# Side-chain replacements in a minibinder against an Acidobacteriaceae protein

## The target and its site

The target was a twin-arginine translocation signal domain-containing protein from an Acidobacteriaceae bacterium, of which this sequence may represent a single domain.

Target sequence: MNNSFVRYASMAQAPNRRGLLKGAAAVLGSSAALTALPECASAERREPGSIIGLWAGFVSAPGNPFPPFRVWDLWGPETWVSTGQSDLTYTALQSSLLGTWKQVGHCAYRAVARFWTYSASTVPSGFVSVEAIFTLSADGKKYQGVGPLQFFDANGNSLGPPVTTYDDGVRIA

The site combined a largely nonpolar strand surface, including F115, L149, F151, V163 and T165, with two loop segments, A61 to F66 and S158 to P161. The starting binder was a helical protein of 66 residues.

Starting sequence: MSKLLKRFIISVLTEKVREALENGETAQDGFKEFHDAYGKYISKDDLKEIIEVVKEYLGVDEIESL

In silico complex, binder last:
């Protein structure tokens, strides 16, 4: 599915530094801040407030002249699978992402993952290692993620410093 | 260079140039900071392409490869 007509359309189209992600990162990086974590919807509403489910998302970076990447994220009990617009439009841009996660706070989830990269449709170039913190909204219907992507060549040598990326998600199911 | 890495490198250079200009420095100053971190990982041909995309996007003429 090509999502070019929605490249600007949703909450994620202006991927500025989001205050919630900035606050969540600060809170998780400090023991004093952990006692002040924002309340999550599941604590007050008795609805499932977990990250488990299917989500429509956007991936962006600061200073990005291009539209955000559209992704579908599937979060299972311990797994994270993500596939993106590039897989639908440019079959060799990256593979699907495979990863795992754990809850690290009331509404916060740390995820790690990897996916392959390509310089052309049949020419592998390396892989990306992902580590990110996802913060679930109070109603459990949105999340925001932030974290570094580390690029590697096929032999596992670094291809530069990590690049910070942002993810916005809206629950489909 | 993968297409994905190229896109993120373009974003990094754009941000460094913007930050330099906001601080009263030149676009070339922003490029130098970027190059110190990423330059050895990028071929000359890819770097030229990345510079041209960023120059066009930001409307600046003052970035030369090192």

The binder's first helix lay across the target's strands and A61–F66 loop, its second met the S158–P161 loop, and its third reached P65. All structures and effects described here were computed rather than measured. Each variant was made from, and compared with, the best design at that point, termed the parent.

## E15K

Introducing E15K in the first helix was predicted to leave binding intact. The glutamate had rested against target P62 and hydrogen-bonded to the backbone of G63; lysine kept only the proline contact. Neither that bond nor the sign of the charge appeared to matter much, and the parent was retained.

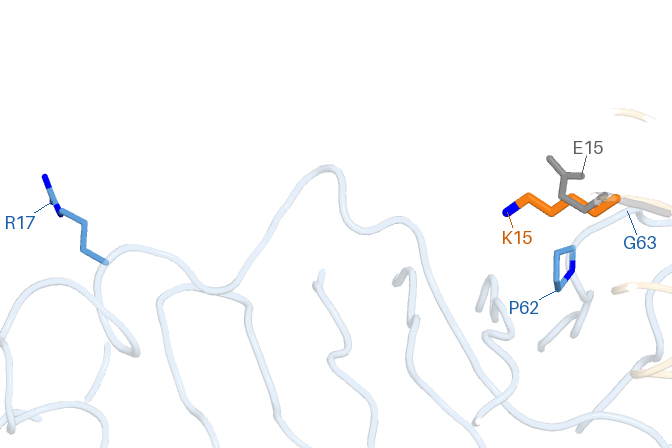
E15K is shown near target R17, P62 and G63, with the old side chain gray, the new one orange and target residues blue. Here and below, any dashes link polar atoms that lie close in one sampled model; some don't hold up in repeat predictions, and the text doesn't count them.

## L5S

Once L5S was in the sequence, predicted affinity was far lower. This first-helix leucine had lain against target F151 and L159, and with serine the binder could no longer be placed reliably. A short, polar side chain probably could not cover these hydrophobic residues. The replacement was discarded.

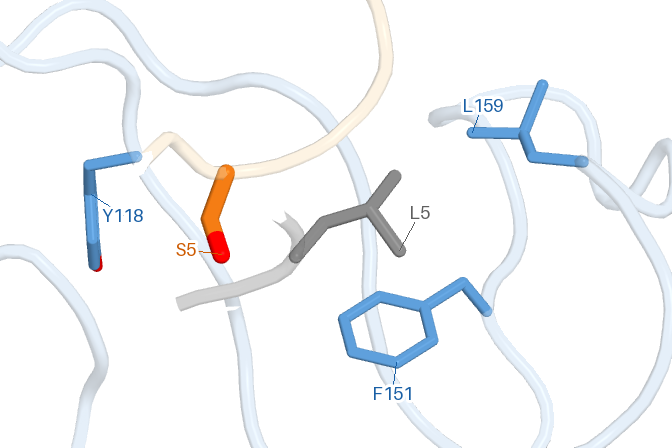
L5S is shown with target Y118, F151 and L159.

## Y38W

When Y38W was assessed, the binder outperformed the parent in predicted binding. In the second helix, tyrosine had touched target P161 and hydrogen-bonded to its backbone. Tryptophan gave up that bond but extended over G160, P161 and V163, suggesting that broader nonpolar coverage was worth more here. This variant became the parent.

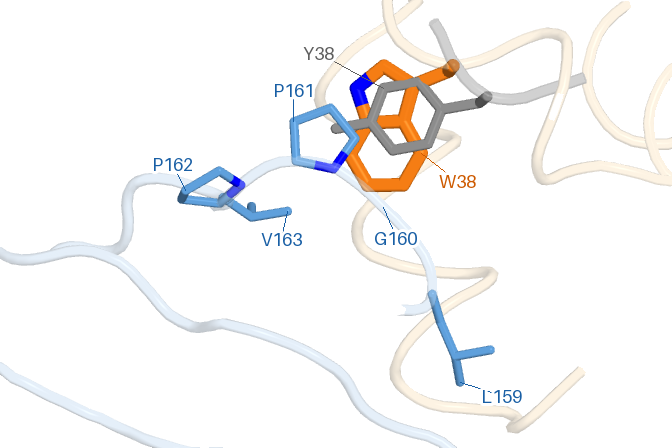
Y38W is shown beside the target segment from L159 to V163.

## Y41N

The Y41N variant lost predicted affinity and was set aside. The tyrosine, also in the second helix, had spanned target L159, G160 and P161, whereas asparagine met only L159, forming a hydrogen bond to its backbone. Elsewhere, binder A37 and W38 gained contacts with the same loop, and binder K3 shifted from target L93 to A92. These adjustments apparently did not make up for the missing ring.

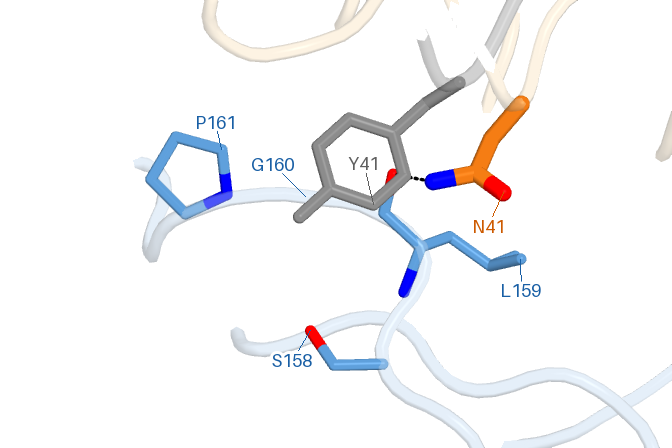
Y41N is shown beside target S158, L159, G160 and P161.

## T14V

Introducing T14V raised predicted binding, and the variant became the parent. Both side chains sat in the first helix against target G63, so the contacts did not explain the gain. Valine resembles threonine in shape but has a methyl group in place of the hydroxyl, which may have made it easier to bury against the loop.

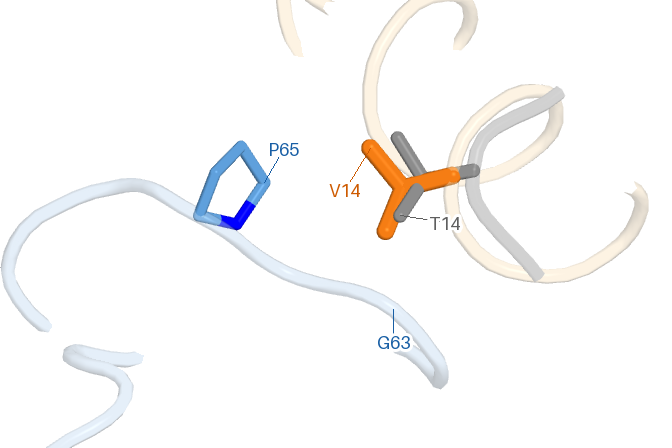
T14V is shown with target G63 and P65.

## K3R

With K3R in the sequence, computed affinity was essentially unchanged. Near the start of the first helix, lysine had leaned on target L93, while arginine only grazed T91, L93 and Y118. The looser contact carried no evident cost, consistent with a peripheral position, and lysine was retained.

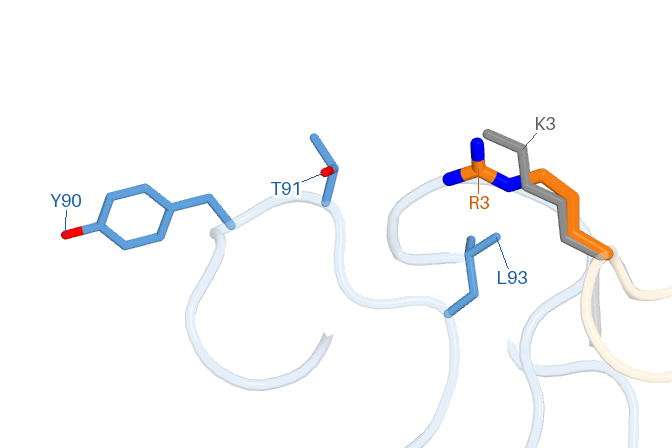
K3R is shown with target Y90, T91 and L93.

## Y57H

Assessment of Y57H gave a binder predicted to perform like the parent. Histidine preserved the contact that tyrosine had made from the third helix to target P65. Either flat ring seemed adequate against the proline, and the parent was kept.

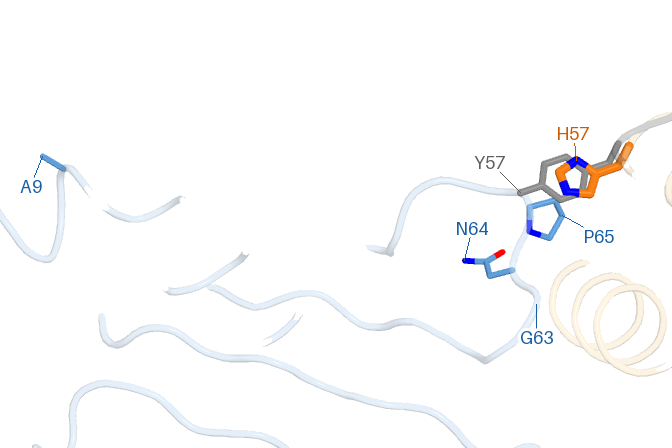
Y57H is shown near target G63, N64 and P65.

## S11W

The S11W variant lost modelled affinity and was rejected. In the parent, this first-helix serine only skimmed the target loop from A61 to F66. Tryptophan pressed against A61, N64, P65, F66 and F69, and binder R7 gained a salt bridge to target D87, but binder F8 lost its contact with A61. The large ring may have crowded the loop and disturbed its neighbour, so that additional contacts did not amount to a better fit.

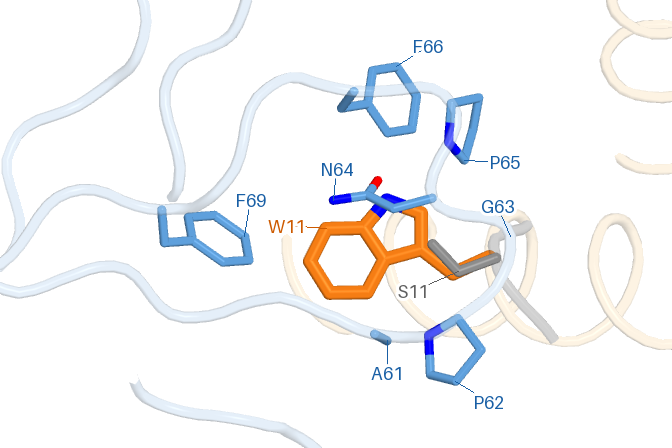
S11W is shown with target residues A61 to F66 and F69.

## L4A and A37R

Introducing L4A and A37R together lowered predicted binding, and neither was kept. In the first helix, leucine had nestled among target F69, F115 and F151, of which alanine reached only F151. In the second, arginine firmed up a marginal contact with P161 and hydrogen-bonded to the backbone of P162, while binder Y41 gained a contact with target S158. Lost hydrophobic packing at position 4 was a plausible cause, but the two effects were not separated.

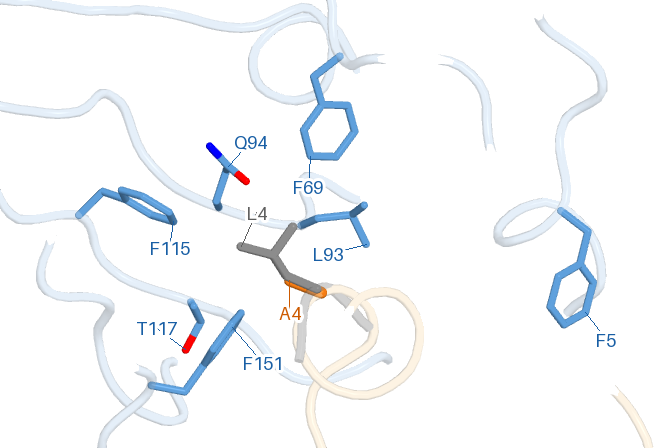
L4A is shown among target residues including F69, F115 and F151.

## Y41L

Once Y41L was present, predicted affinity was far lower, and tyrosine was retained. Leucine only brushed target L159 and G160 and no longer reached P161. Taken with Y41N, this suggested that hydrophobicity alone was insufficient, and that the position needed the reach and flat face of a ring to lie along the loop.

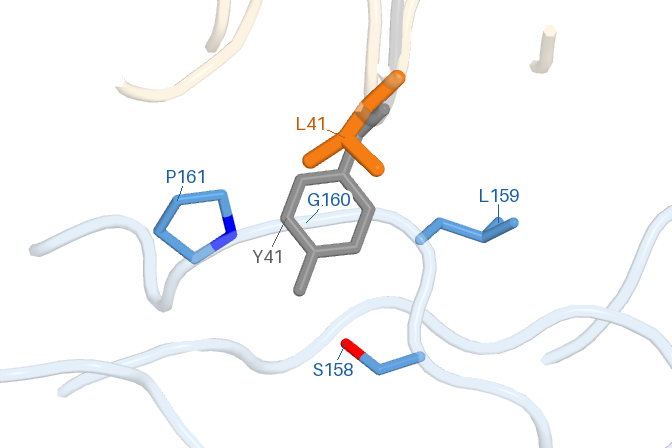
Y41L is shown beside the target loop from S158 to P161.

## M1N

When M1N was assessed, predicted binding resembled that of the parent, which was kept. At the binder's N-terminus, methionine had made only glancing contact with target S119, and asparagine made similarly faint contact with L159. Neither appeared to contribute much.

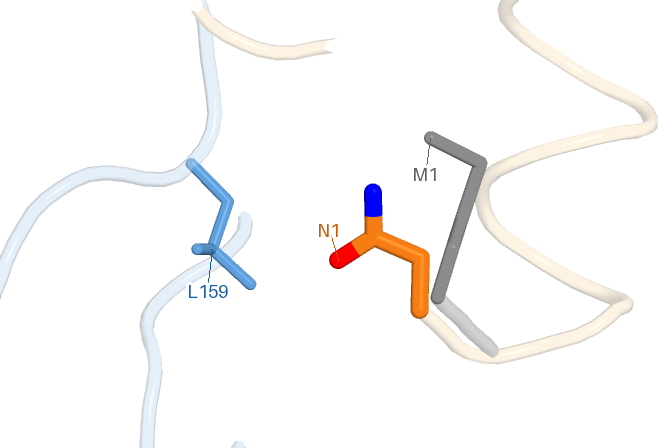
M1N is shown with target L159.

## F8Y and E15Y

The variant carrying F8Y and E15Y, both in the first helix, gained predicted affinity and became the parent. Tyrosine at position 8 kept the phenylalanine's contacts with target A61, L149, F151, V163 and T165, though not with target F5. Tyrosine at position 15 lay against P62, as glutamate had, and binder V12 lost its contact with target V163. The contacts offered no clear explanation. An aromatic face can stack favorably on proline, but this variant alone could not assign the gain to either replacement.

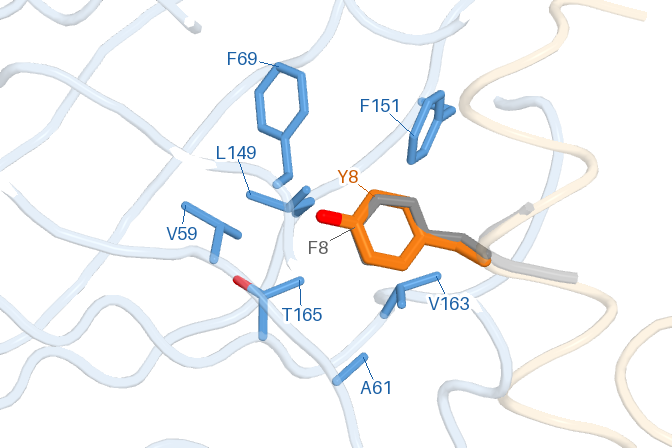
F8Y is shown among target residues including A61, L149, F151, V163 and T165.

## L5K

Introducing L5K left predicted binding intact, and leucine was retained. Lysine preserved the contacts with target F151 and L159 and added a hydrogen bond to the L159 backbone, while binder V12 regained contact with target V163. The contrast with serine suggested that position 5 needed a sufficiently long hydrocarbon portion, which lysine could supply despite its charged tip.

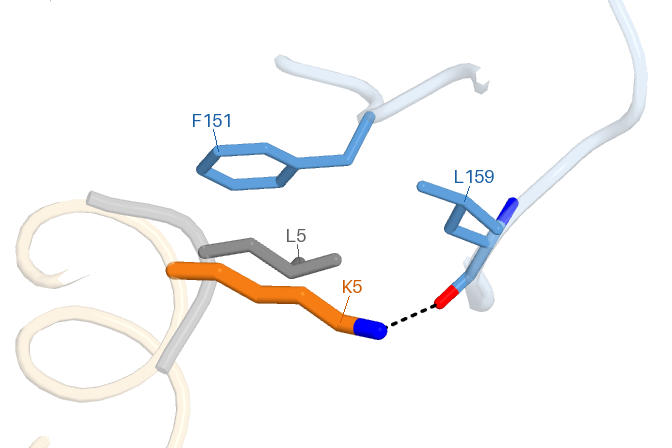
L5K is shown with target F151 and L159.

## S2G and I10S

With S2G and I10S in the sequence, computed affinity was far lower, and the pair was discarded. Near the N-terminus, S2 had lightly touched the target around T117 to S119, S125 and F151, whereas glycine made no lasting contact. In the first helix, I10 had rested on target P65 and F66, which serine scarcely reached. New contacts from binder K3, Y8 and S11 to target Y90, F69 and N64, respectively, did not compensate. Loss of the isoleucine's packing seemed the likelier cause, although glycine could also have loosened the start of the helix.

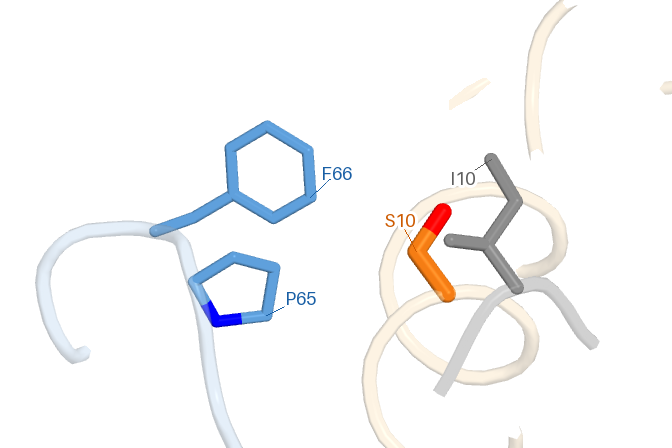
I10S is shown with target P65 and F66.

## Y15E and W38Y

Assessed together, Y15E and W38Y left the binder far behind the parent in predicted binding, and neither reversion was adopted. Glutamate at position 15 still touched target P62. Tyrosine at position 38 hydrogen-bonded to the backbone at P161 and P162 but lost tryptophan's contacts with G160 and V163, and binder S11 gained a hydrogen bond to target N64. The result agreed with the earlier advantage of W38, although the share due to position 15 remained unknown.

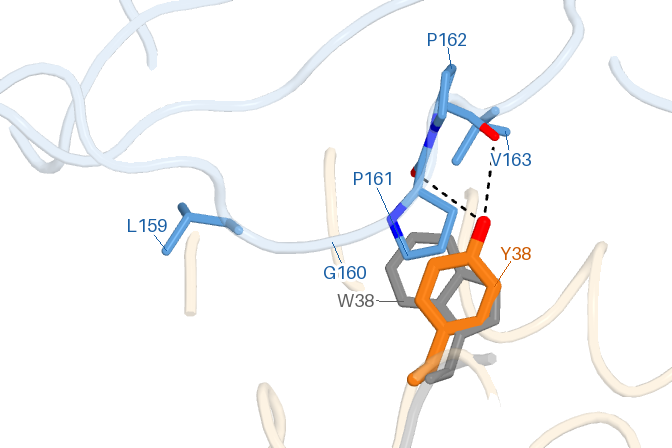
W38Y is shown beside the target segment from L159 to V163.

## Y8F

The Y8F variant lost predicted affinity, so tyrosine was kept. Phenylalanine met the same target residues, A61, L149, F151, V163 and T165, and binder Y41 gained a contact with target S158. Because only the hydroxyl was removed, this variant showed that Y8 contributed in its own right. The contacts did not reveal why, though the hydroxyl may have improved the fit at the edge of this patch.

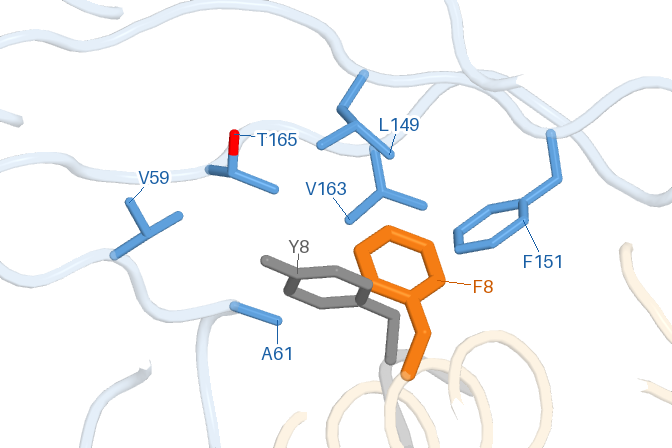
Y8F is shown with target V59, A61, L149, F151, V163 and T165.

## The final design

The best design carried F8Y, T14V, E15Y and Y38W. Its predicted binding was far better than that of the starting binder, and its interface was modelled with confidence.

Final sequence: MSKLLKRYIISVLVYKVREALENGETAQDGFKEFHDAWGKYISKDDLKEIIEVVKEYLGVDEIESL

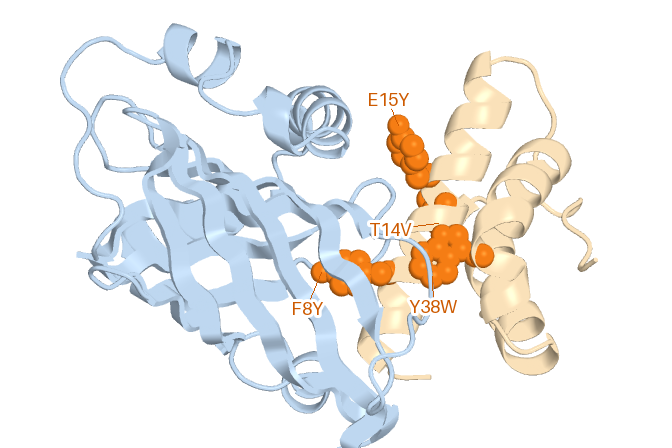
The final complex is shown with the target pale blue, the binder pale orange and the side chains that differ from the start as orange spheres.

## What the target wanted from a binder

The predictions favored broad side-chain coverage of the target's strands and both loops. On the strand surface, they preferred tyrosine to phenylalanine at binder position 8, and leucine or lysine to serine at position 5. Along target L159 to V163, they favored tryptophan at position 38 and tyrosine at position 41. Against the A61–F66 loop, they favored a small residue at position 11 and valine at position 14. The case for L4 near target F115 and F151, I10 on P65 and F66, and Y15 on P62 was weaker, resting on paired replacements. Positions 1, 3 and 57 tolerated the alternatives tried.

The changes to avoid, on these predictions, were shortening the side chains that covered nonpolar patches, placing a bulky ring at position 11, and trading aromatic coverage at positions 38 and 41 for hydrogen bonds to the target backbone.